Nanobody variants against a bacterial methyltransferase DNA-binding domain

A phenylalanine on one of the target's helices marked the modelled binding site, forming a hydrophobic patch with two nearby isoleucines. The target was a bacterial protein containing a methylated-DNA-[protein]-cysteine S-methyltransferase DNA-binding domain, and the binder was a nanobody.

Target sequence: MIKKLEKDFADMPAGAKMLIATPMIIDEYIRHIPKGKSGSLATMRRDLANEYGAEYTCPVTSGIFLRIVSEAAHEQIEKRVALNKVAPFWRVIDSQSKLIKKLSFGEAFVQQQRKKEGLDL

Starting nanobody: QLQLVESGGGLVQAGGSMRLSCAASGSITDDFVGWHRQAPGKQRELVAAIYDVYTLYDDSVKGRFTISRDNTKNTVYLQMNSLKVEDTAVYYCARLSLRELLKEYWGQGTQVTVSS

In silico complex, binder last:
């Protein structure tokens, strides 16, 4: 959903259009990142804003909802769903991300998948 | 204003089960809803959250607690199984309204006490 800001919000000025990216929007975005390519929370936010015709994507919900999408995808992996069938969240969560430390399954999984795909070389 | 009312807390023996309910006075279909808890002398912490089909759990409760919702009743549930003394806390329901630019709504809390 897109909101026109009536007041300044974080670093975003009043009058700007801000996308509030839902978990579904973020899940769909991640699923289109091919093996061997990567992004970050920042690039995801920029790409989603452009895609939806907004000037910004909300940083708060983007972080929270990327976490919830990542946890849901990892639960599928624990249920033995094939890796190519889950949202490949490791392609947007890099080693510099504060988010990687909040993942309930640990950061090693993300680091291993990124290494396998050559994303941290 | 949307109201959130928690219920279902009380005293339970370790190893037991309890279900918390959070009834909202309006629709929560498009909201991020969660349970937080605060033990005496501790900071409030997120326990579980739900948005649509997506759920999130703190590592300390994963596998023991289940969050769910019934949109027809505007109610979110927390099923707590295999309760431990460490789960003793005041449990708060919270809603993050996406339509209201992330406005937070909090219930008044319900006490859960797990005895050994």
């Amino acid at each position: 959903m897109i909101k026109k800001l009536e007041k300044d919000f974080a670093d975003m000025p009043a009058g700007a259009k801000m996308l509030i990216a839902t978990p579904m929007i973020i899940d769909e975005y991640i699923r289109h990142i091919p093996k061997g390519k990567s992004g970050s929370l920042a690039t995801m936010r920029r790409d989603l804003a452009n895609e939806y015709g907004a000037e910004y994507t909300c940083p708060v919900t983007s972080g929270i909802f990327l976490r919830i999408v990542s946890e849901a995808a990892h639960e599928q992996i624990e249920k033995r769903v094939a890796l190519n069938k889950v949202a490949p969240f490791w392609r947007v969560i890099d080693s510099q991300s504060k988010l990687i430390k909040k993942l309930s399954f640990g950061e090693a999984f993300v680091q291993q998948q990124r290494k396998k795909e050559g994303l941290d070389l | 204003q949307l109201q959130l009312v928690e219920s279902g807390g009380g005293l339970v023996q370790a190893g037991g089960s309890m279900r918390l309910s959070c009834a909202a006075s309006g629709s929560i279909t498009d909201d991020f809803v969660g349970w937080h808890r605060q033990a005496p002398g501790k900071q409030r912490e997120l326990v579980a959250a739900i948005y649509d089909v997506y759920t999130l759990y703190d590592d300390s409760v994963k596998g023991r607690f289940t969050i769910s919702r019934d949109n027809t009743k505007n109610t979110v549930y927390l099923q707590m199984n295999s309760l431990k003394v460490e789960d003793t806390a005041v449990y708060y329901c919270a809603r993050l309204s996406l339509r209201e630019l992330l406005k937070e709504y909090w219930g008044q809390g319900t006490q859960v006490t797990v005895s050994s």

All structures and effects were computed from predicted interfaces, and none was measured. Numbering is sequential along each chain and follows no antibody scheme. The nanobody's three binding loops, CDR1, CDR2 and CDR3, gathered around the target's Phe65, Ile64 and Ile68. Each variant carried replacements in the nanobody and was built from, and compared with, the best design so far, called the reference.

Variant 1. L98I replaced a CDR3 leucine that lay against the target's Met1, Ile20 and Phe65. Its predicted effect on binding, judged against the reference, was a reduction. The variant could not be placed reliably, but branching nearer the backbone may have spoiled the fit despite similar size and hydrophobicity.

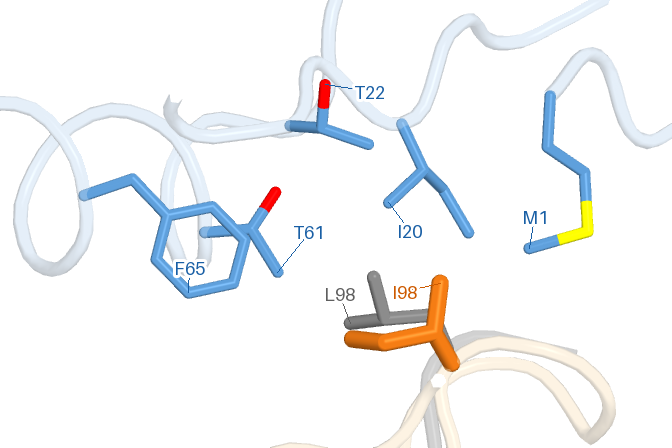
L98I is shown with the old side chain in gray, the new in orange, and target residues including Met1, Ile20 and Phe65 in blue. Dashes in these pictures mark polar contacts in a single prediction; the description keeps to bonds found in a majority of the models.

Variant 2. L96N put a polar amide at a CDR3 position with no consistent target contact. As modelled, it appeared to impair binding. The resulting contacts were uncertain, though the leucine may have supported the loop's shape.

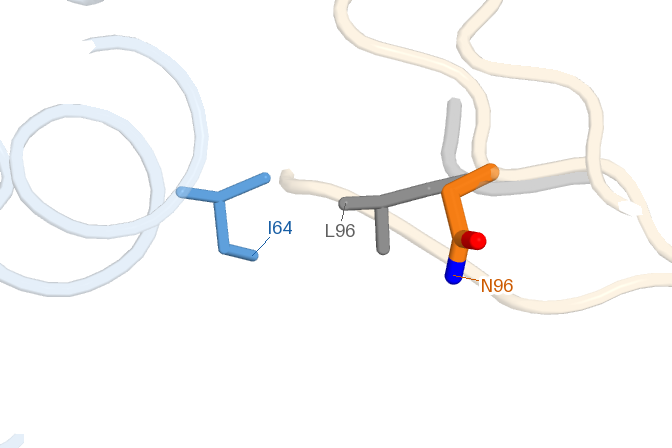
L96N is shown with the target's Ile64.

Variant 3. Y51Q removed a CDR2 ring that rested on the target's Thr22 and Pro23. Predicted recognition of the target was poorer than in the reference. No clear binding arrangement emerged. Aromatic rings stack well on proline, and glutamine probably offered no comparable surface.

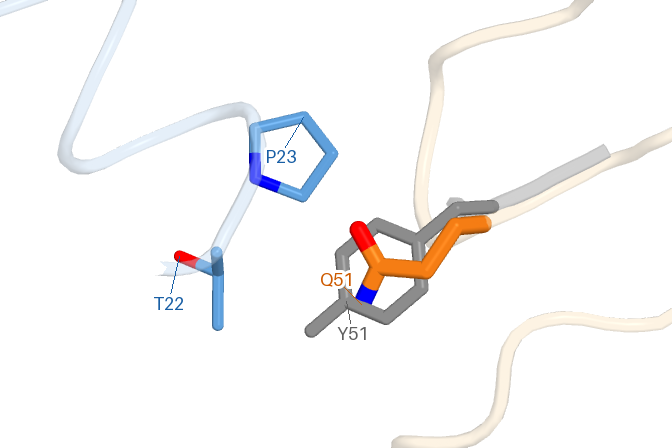
Y51Q appears with the target's Thr22 and Pro23.

Variant 4. A49E and R99D introduced two acidic side chains. Ala49 in CDR2 had no regular partner, while Arg99 in CDR3 touched the target's Met1 and made a backbone hydrogen bond to its Lys3. Adding the pair was expected to make binding weaker. The complex was poorly defined, and this variant alone could not separate the two effects.

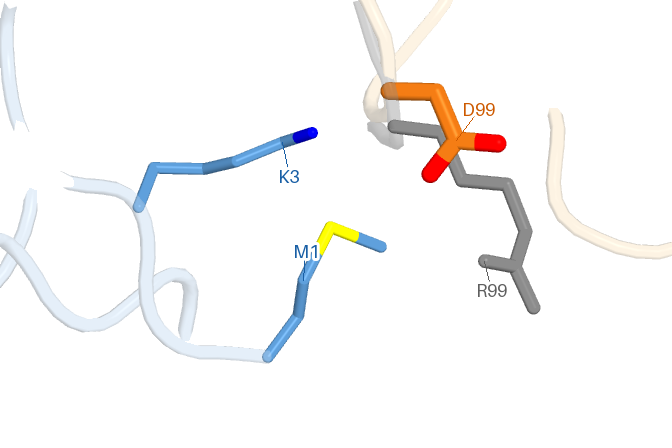
R99D is shown with the target's Met1 and Lys3.

Variant 5. Y54I replaced a CDR2 tyrosine that contacted the target's Pro23, Ile68 and Ala72 and hydrogen-bonded to its Asp27. In the modelled complex, the variant bound less favorably than the reference. Its placement was doubtful, but losing both the broad ring and the hydroxyl was a plausible cause.

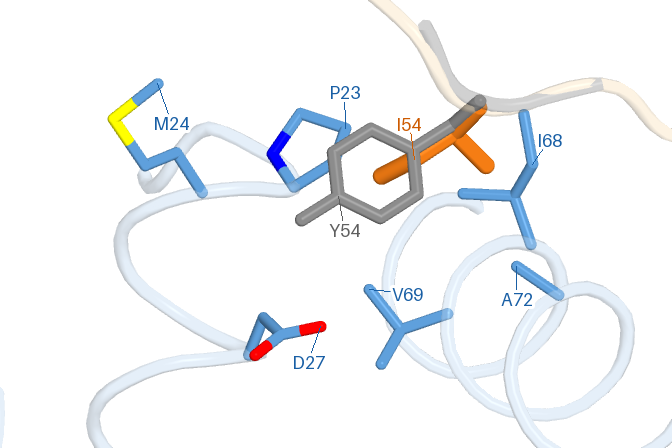
The Y54I variant is laid onto the earlier design's pose, with target residues including Pro23, Asp27 and Ile68.

Variant 6. Y51W and L101W enlarged two residues: Tyr51, beside the target's Thr22 and Pro23, and Leu101 in CDR3, against the target's Leu5, Phe9 and Met18. Their computed effect was a reduction in binding. No dependable contacts could be read, and either tryptophan might have been too bulky.

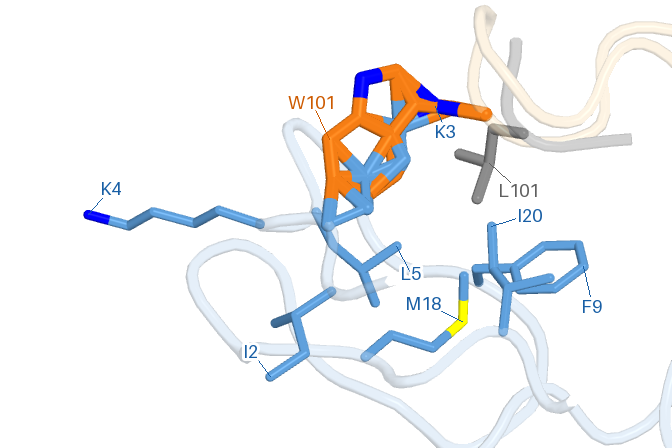
L101W appears with target residues including Leu5, Phe9 and Met18.

Variant 7. F32V shrank a CDR1 residue that covered the target's Ile64 and Phe65, while L96Y enlarged one without a lasting contact. Together they appeared to impair modelled binding. The geometry was unresolved, leaving lost aromatic packing and a disturbed CDR3 as possible causes.

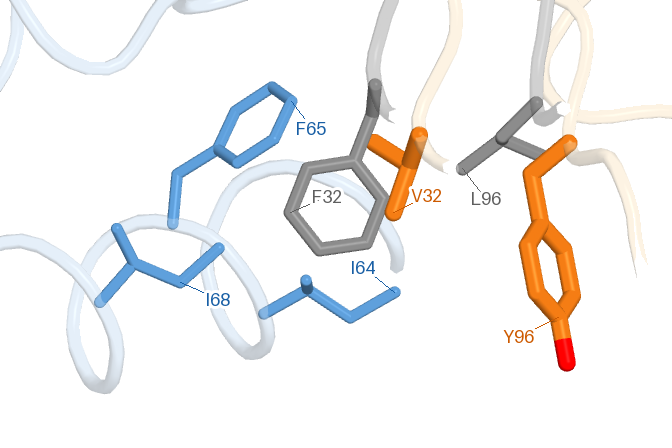
F32V and L96Y are shown with the target's Ile64, Phe65 and Ile68.

Variant 8. F32Q and L98Y changed both nanobody residues that met the target's Phe65. Predicted recognition was poorer than in the reference, and the nanobody's position was uncertain. A polar amide may have suited the hydrophobic patch badly, or the tyrosine may have crowded it.

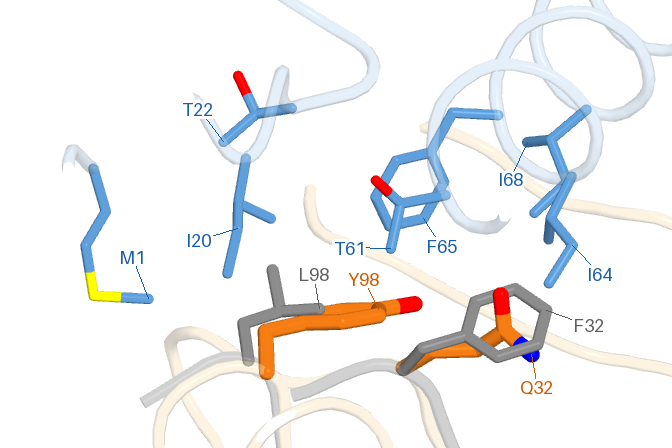
L98Y and F32Q appear with target residues including Ile20, Ile64 and Phe65.

Variant 9. L102G removed a CDR3 side chain nestled against the target's Phe9, Val60 and Thr61. The replacement was expected to weaken binding. No trustworthy complex resulted, but glycine probably left that surface uncovered and made the loop more flexible.

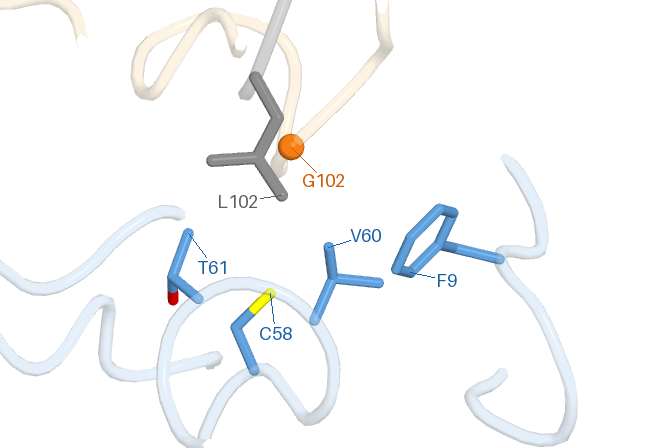
L102G is shown with the target's Phe9, Cys58, Val60 and Thr61.

Variant 10. L101D placed a charge where leucine had met the target's Leu5, Phe9 and Met18. In the computed complex, the variant bound less favorably than the reference. Its contacts were unclear, though burying a carboxylate among nonpolar side chains would likely have been costly.

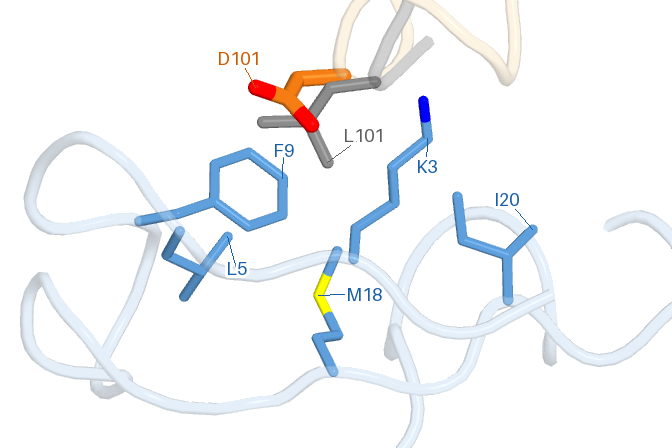
L101D appears with target residues including Lys3, Leu5, Phe9 and Met18.

Variant 11. T55I changed a CDR2 threonine that only grazed the target's Ile68, Glu71 and Glu75. The predicted effect on binding was a reduction. The variant had no well-defined placement, and such marginal contacts did not explain the loss.

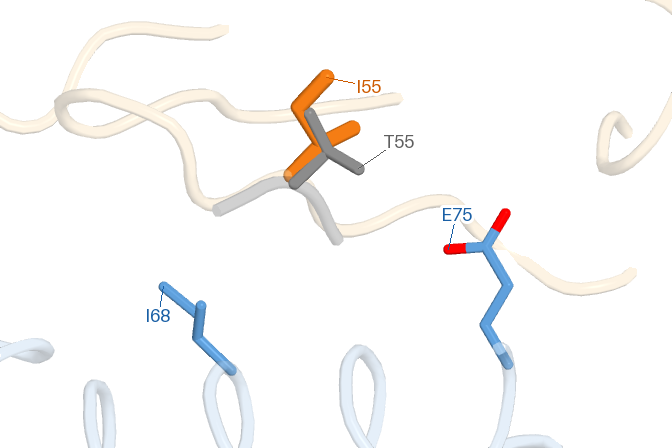
T55I is shown with the target's Ile68 and Glu75.

Variant 12. L56D replaced a CDR2 leucine lying along the target's Arg67, Ile68 and Glu71. As modelled, it appeared to impair binding. No new contacts could be assigned with confidence. Lost packing and repulsion from the target's Glu71 may have outweighed any attraction to its Arg67.

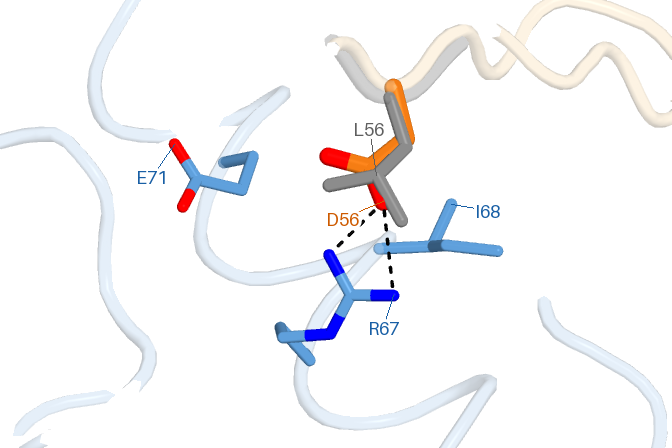
L56D appears with the target's Arg67, Ile68 and Glu71.

Variant 13. L96S put a small polar residue in place of the CDR3 leucine that had no persistent target partner. Predicted recognition was poorer than in the reference, with an uncertain binding arrangement. Like L96N, this suggested a structural role for the leucine, which target contacts could not confirm.

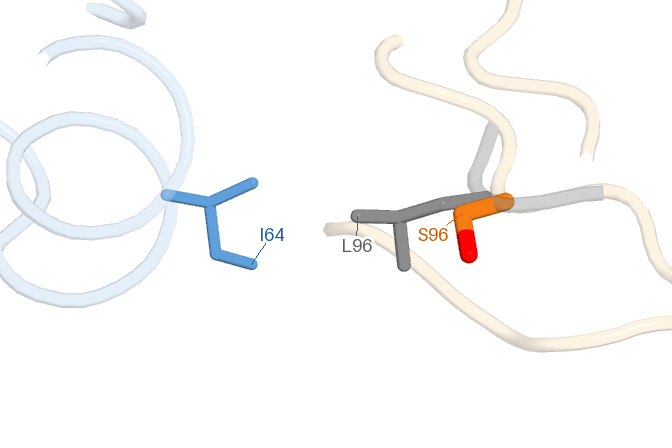
L96S is shown with the target's Ile64.

Variant 14. L102F brought a ring to the position facing the target's Phe9, Val60 and Thr61. Adding it was expected to make binding weaker, so the starting design remained the reference. The ring's placement was unreliable, but the losses with both glycine and phenylalanine suggested a space suited to leucine's size.

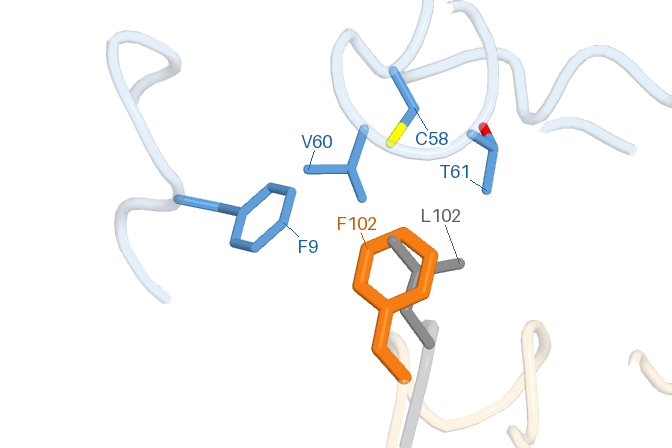
L102F appears with the target's Phe9, Cys58, Val60 and Thr61.

Variant 15. R99D alone reversed the charge of the residue that touched the target's Met1 and made a backbone hydrogen bond to its Lys3. In the modelled complex, the variant bound more favorably and became the reference. Asp99 kept the hydrogen bond and added a salt bridge to that lysine, while the nanobody's Leu56 lost contact with the target's Glu71. Removing a positive charge near the lysine probably helped, perhaps aided by the new bridge. The loss in variant 4 therefore seemed to depend on A49E.

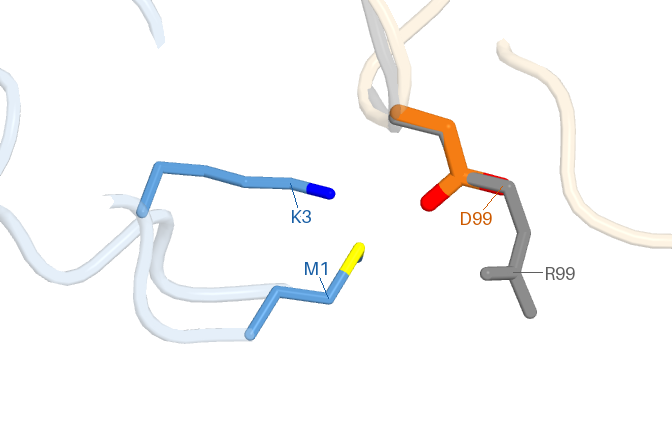
R99D appears with the target's Met1 and Lys3.

Variant 16. Y51I and Y54L, made with Asp99 retained, replaced two CDR2 tyrosines. Tyr51 had met the target's Thr22 and Pro23, and Tyr54 its Pro23, Asp27, Ile68, Val69 and Ala72. The computed effect was a large reduction in binding, and no credible arrangement emerged. Neither replacement could be singled out, but aliphatic side chains seemed poor substitutes for the rings around the proline.

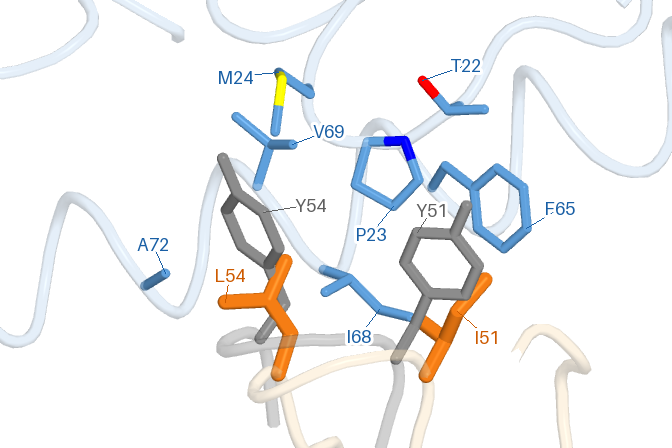
Y54L and Y51I are shown with target residues including Thr22, Pro23 and Ile68.

Variant 17. F32Y added a hydroxyl to the CDR1 ring over the target's Ile64 and Phe65. As modelled, it appeared to enhance binding greatly, and it joined R99D in the reference. Tyr32 kept both contacts and reached the target's Ile68. Elsewhere, the nanobody's Tyr54 settled against the target's Asp27, and Leu56 regained the target's Glu71. Framework Lys62 moved its salt bridge from that glutamate to the target's Glu78, while Asp99 lost its bridge. The hydroxyl had no identified partner, so the gain may have reflected a reseating of the whole interface.

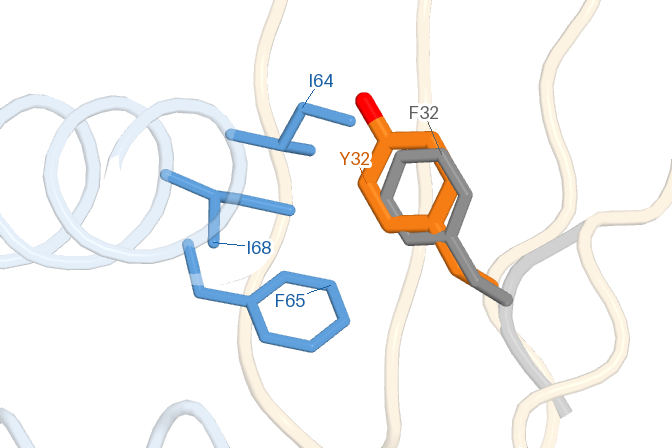
F32Y appears with the target's Ile64, Phe65 and Ile68.

Variant 18. L56M and D99P replaced the leucine along the target's Arg67, Ile68 and Glu71 and the aspartate that, in this reference, touched the target's Met1 and hydrogen-bonded to its Lys3. Predicted recognition was improved over the reference, and both replacements were kept. Met56 met the same three residues, and Pro99 preserved only the backbone hydrogen bond. Flexible methionine may have fitted the helix better, or proline may have steadied CDR3, but neither was tested alone.

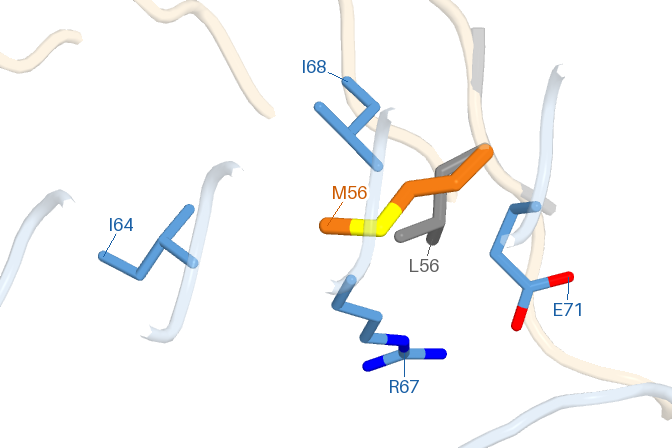
L56M is shown with the target's Ile64, Arg67, Ile68 and Glu71.

The best design overall carried F32Y, L56M and R99P. It was predicted to bind far better than the starting nanobody, through a confidently modelled interface.

Final nanobody: QLQLVESGGGLVQAGGSMRLSCAASGSITDDYVGWHRQAPGKQRELVAAIYDVYTMYDDSVKGRFTISRDNTKNTVYLQMNSLKVEDTAVYYCARLSLPELLKEYWGQGTQVTVSS

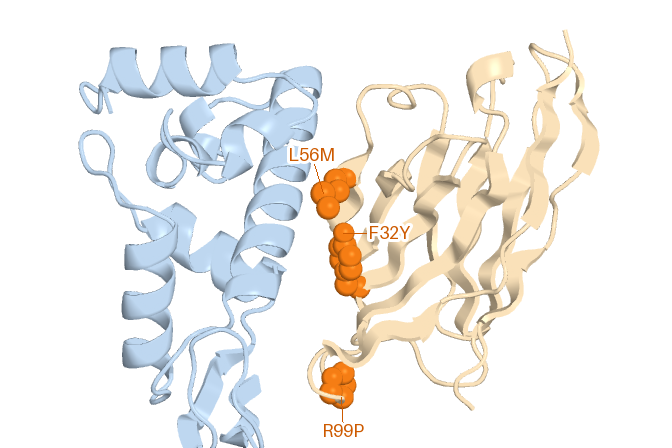
The final complex is shown with the target in pale blue, the nanobody in pale orange, and side chains that differ from the start as orange spheres.

The predictions favored a binder that covered the target's hydrophobic helix with closely fitted side chains. Tyrosine was preferred at nanobody position 32, over the target's Ile64 and Phe65, although its contact with the target's Ile68 did not persist in the final complex. In CDR2, they favored tyrosines at 51 and 54 around the target's Pro23, the latter hydrogen-bonding to its Asp27, and a nonpolar residue such as methionine at 56. Framework Lys62, never varied, supplied polar contacts to the target's Glu78 and Ser104.

In CDR3, the predictions favored leucines at 98, 101 and 102 against largely nonpolar target surface. Position 99 kept a backbone hydrogen bond to the target's Lys3 and did better with aspartate, or with proline alongside Met56, than with arginine. The predictions argued against acidic residues at 56 or 101, removing the rings at 51 or 54, and changing side-chain shape at 98 or 102. They also favored leaving the nanobody's Thr55, Leu96 and probably Ala49 alone, even though these made little or no contact with the target.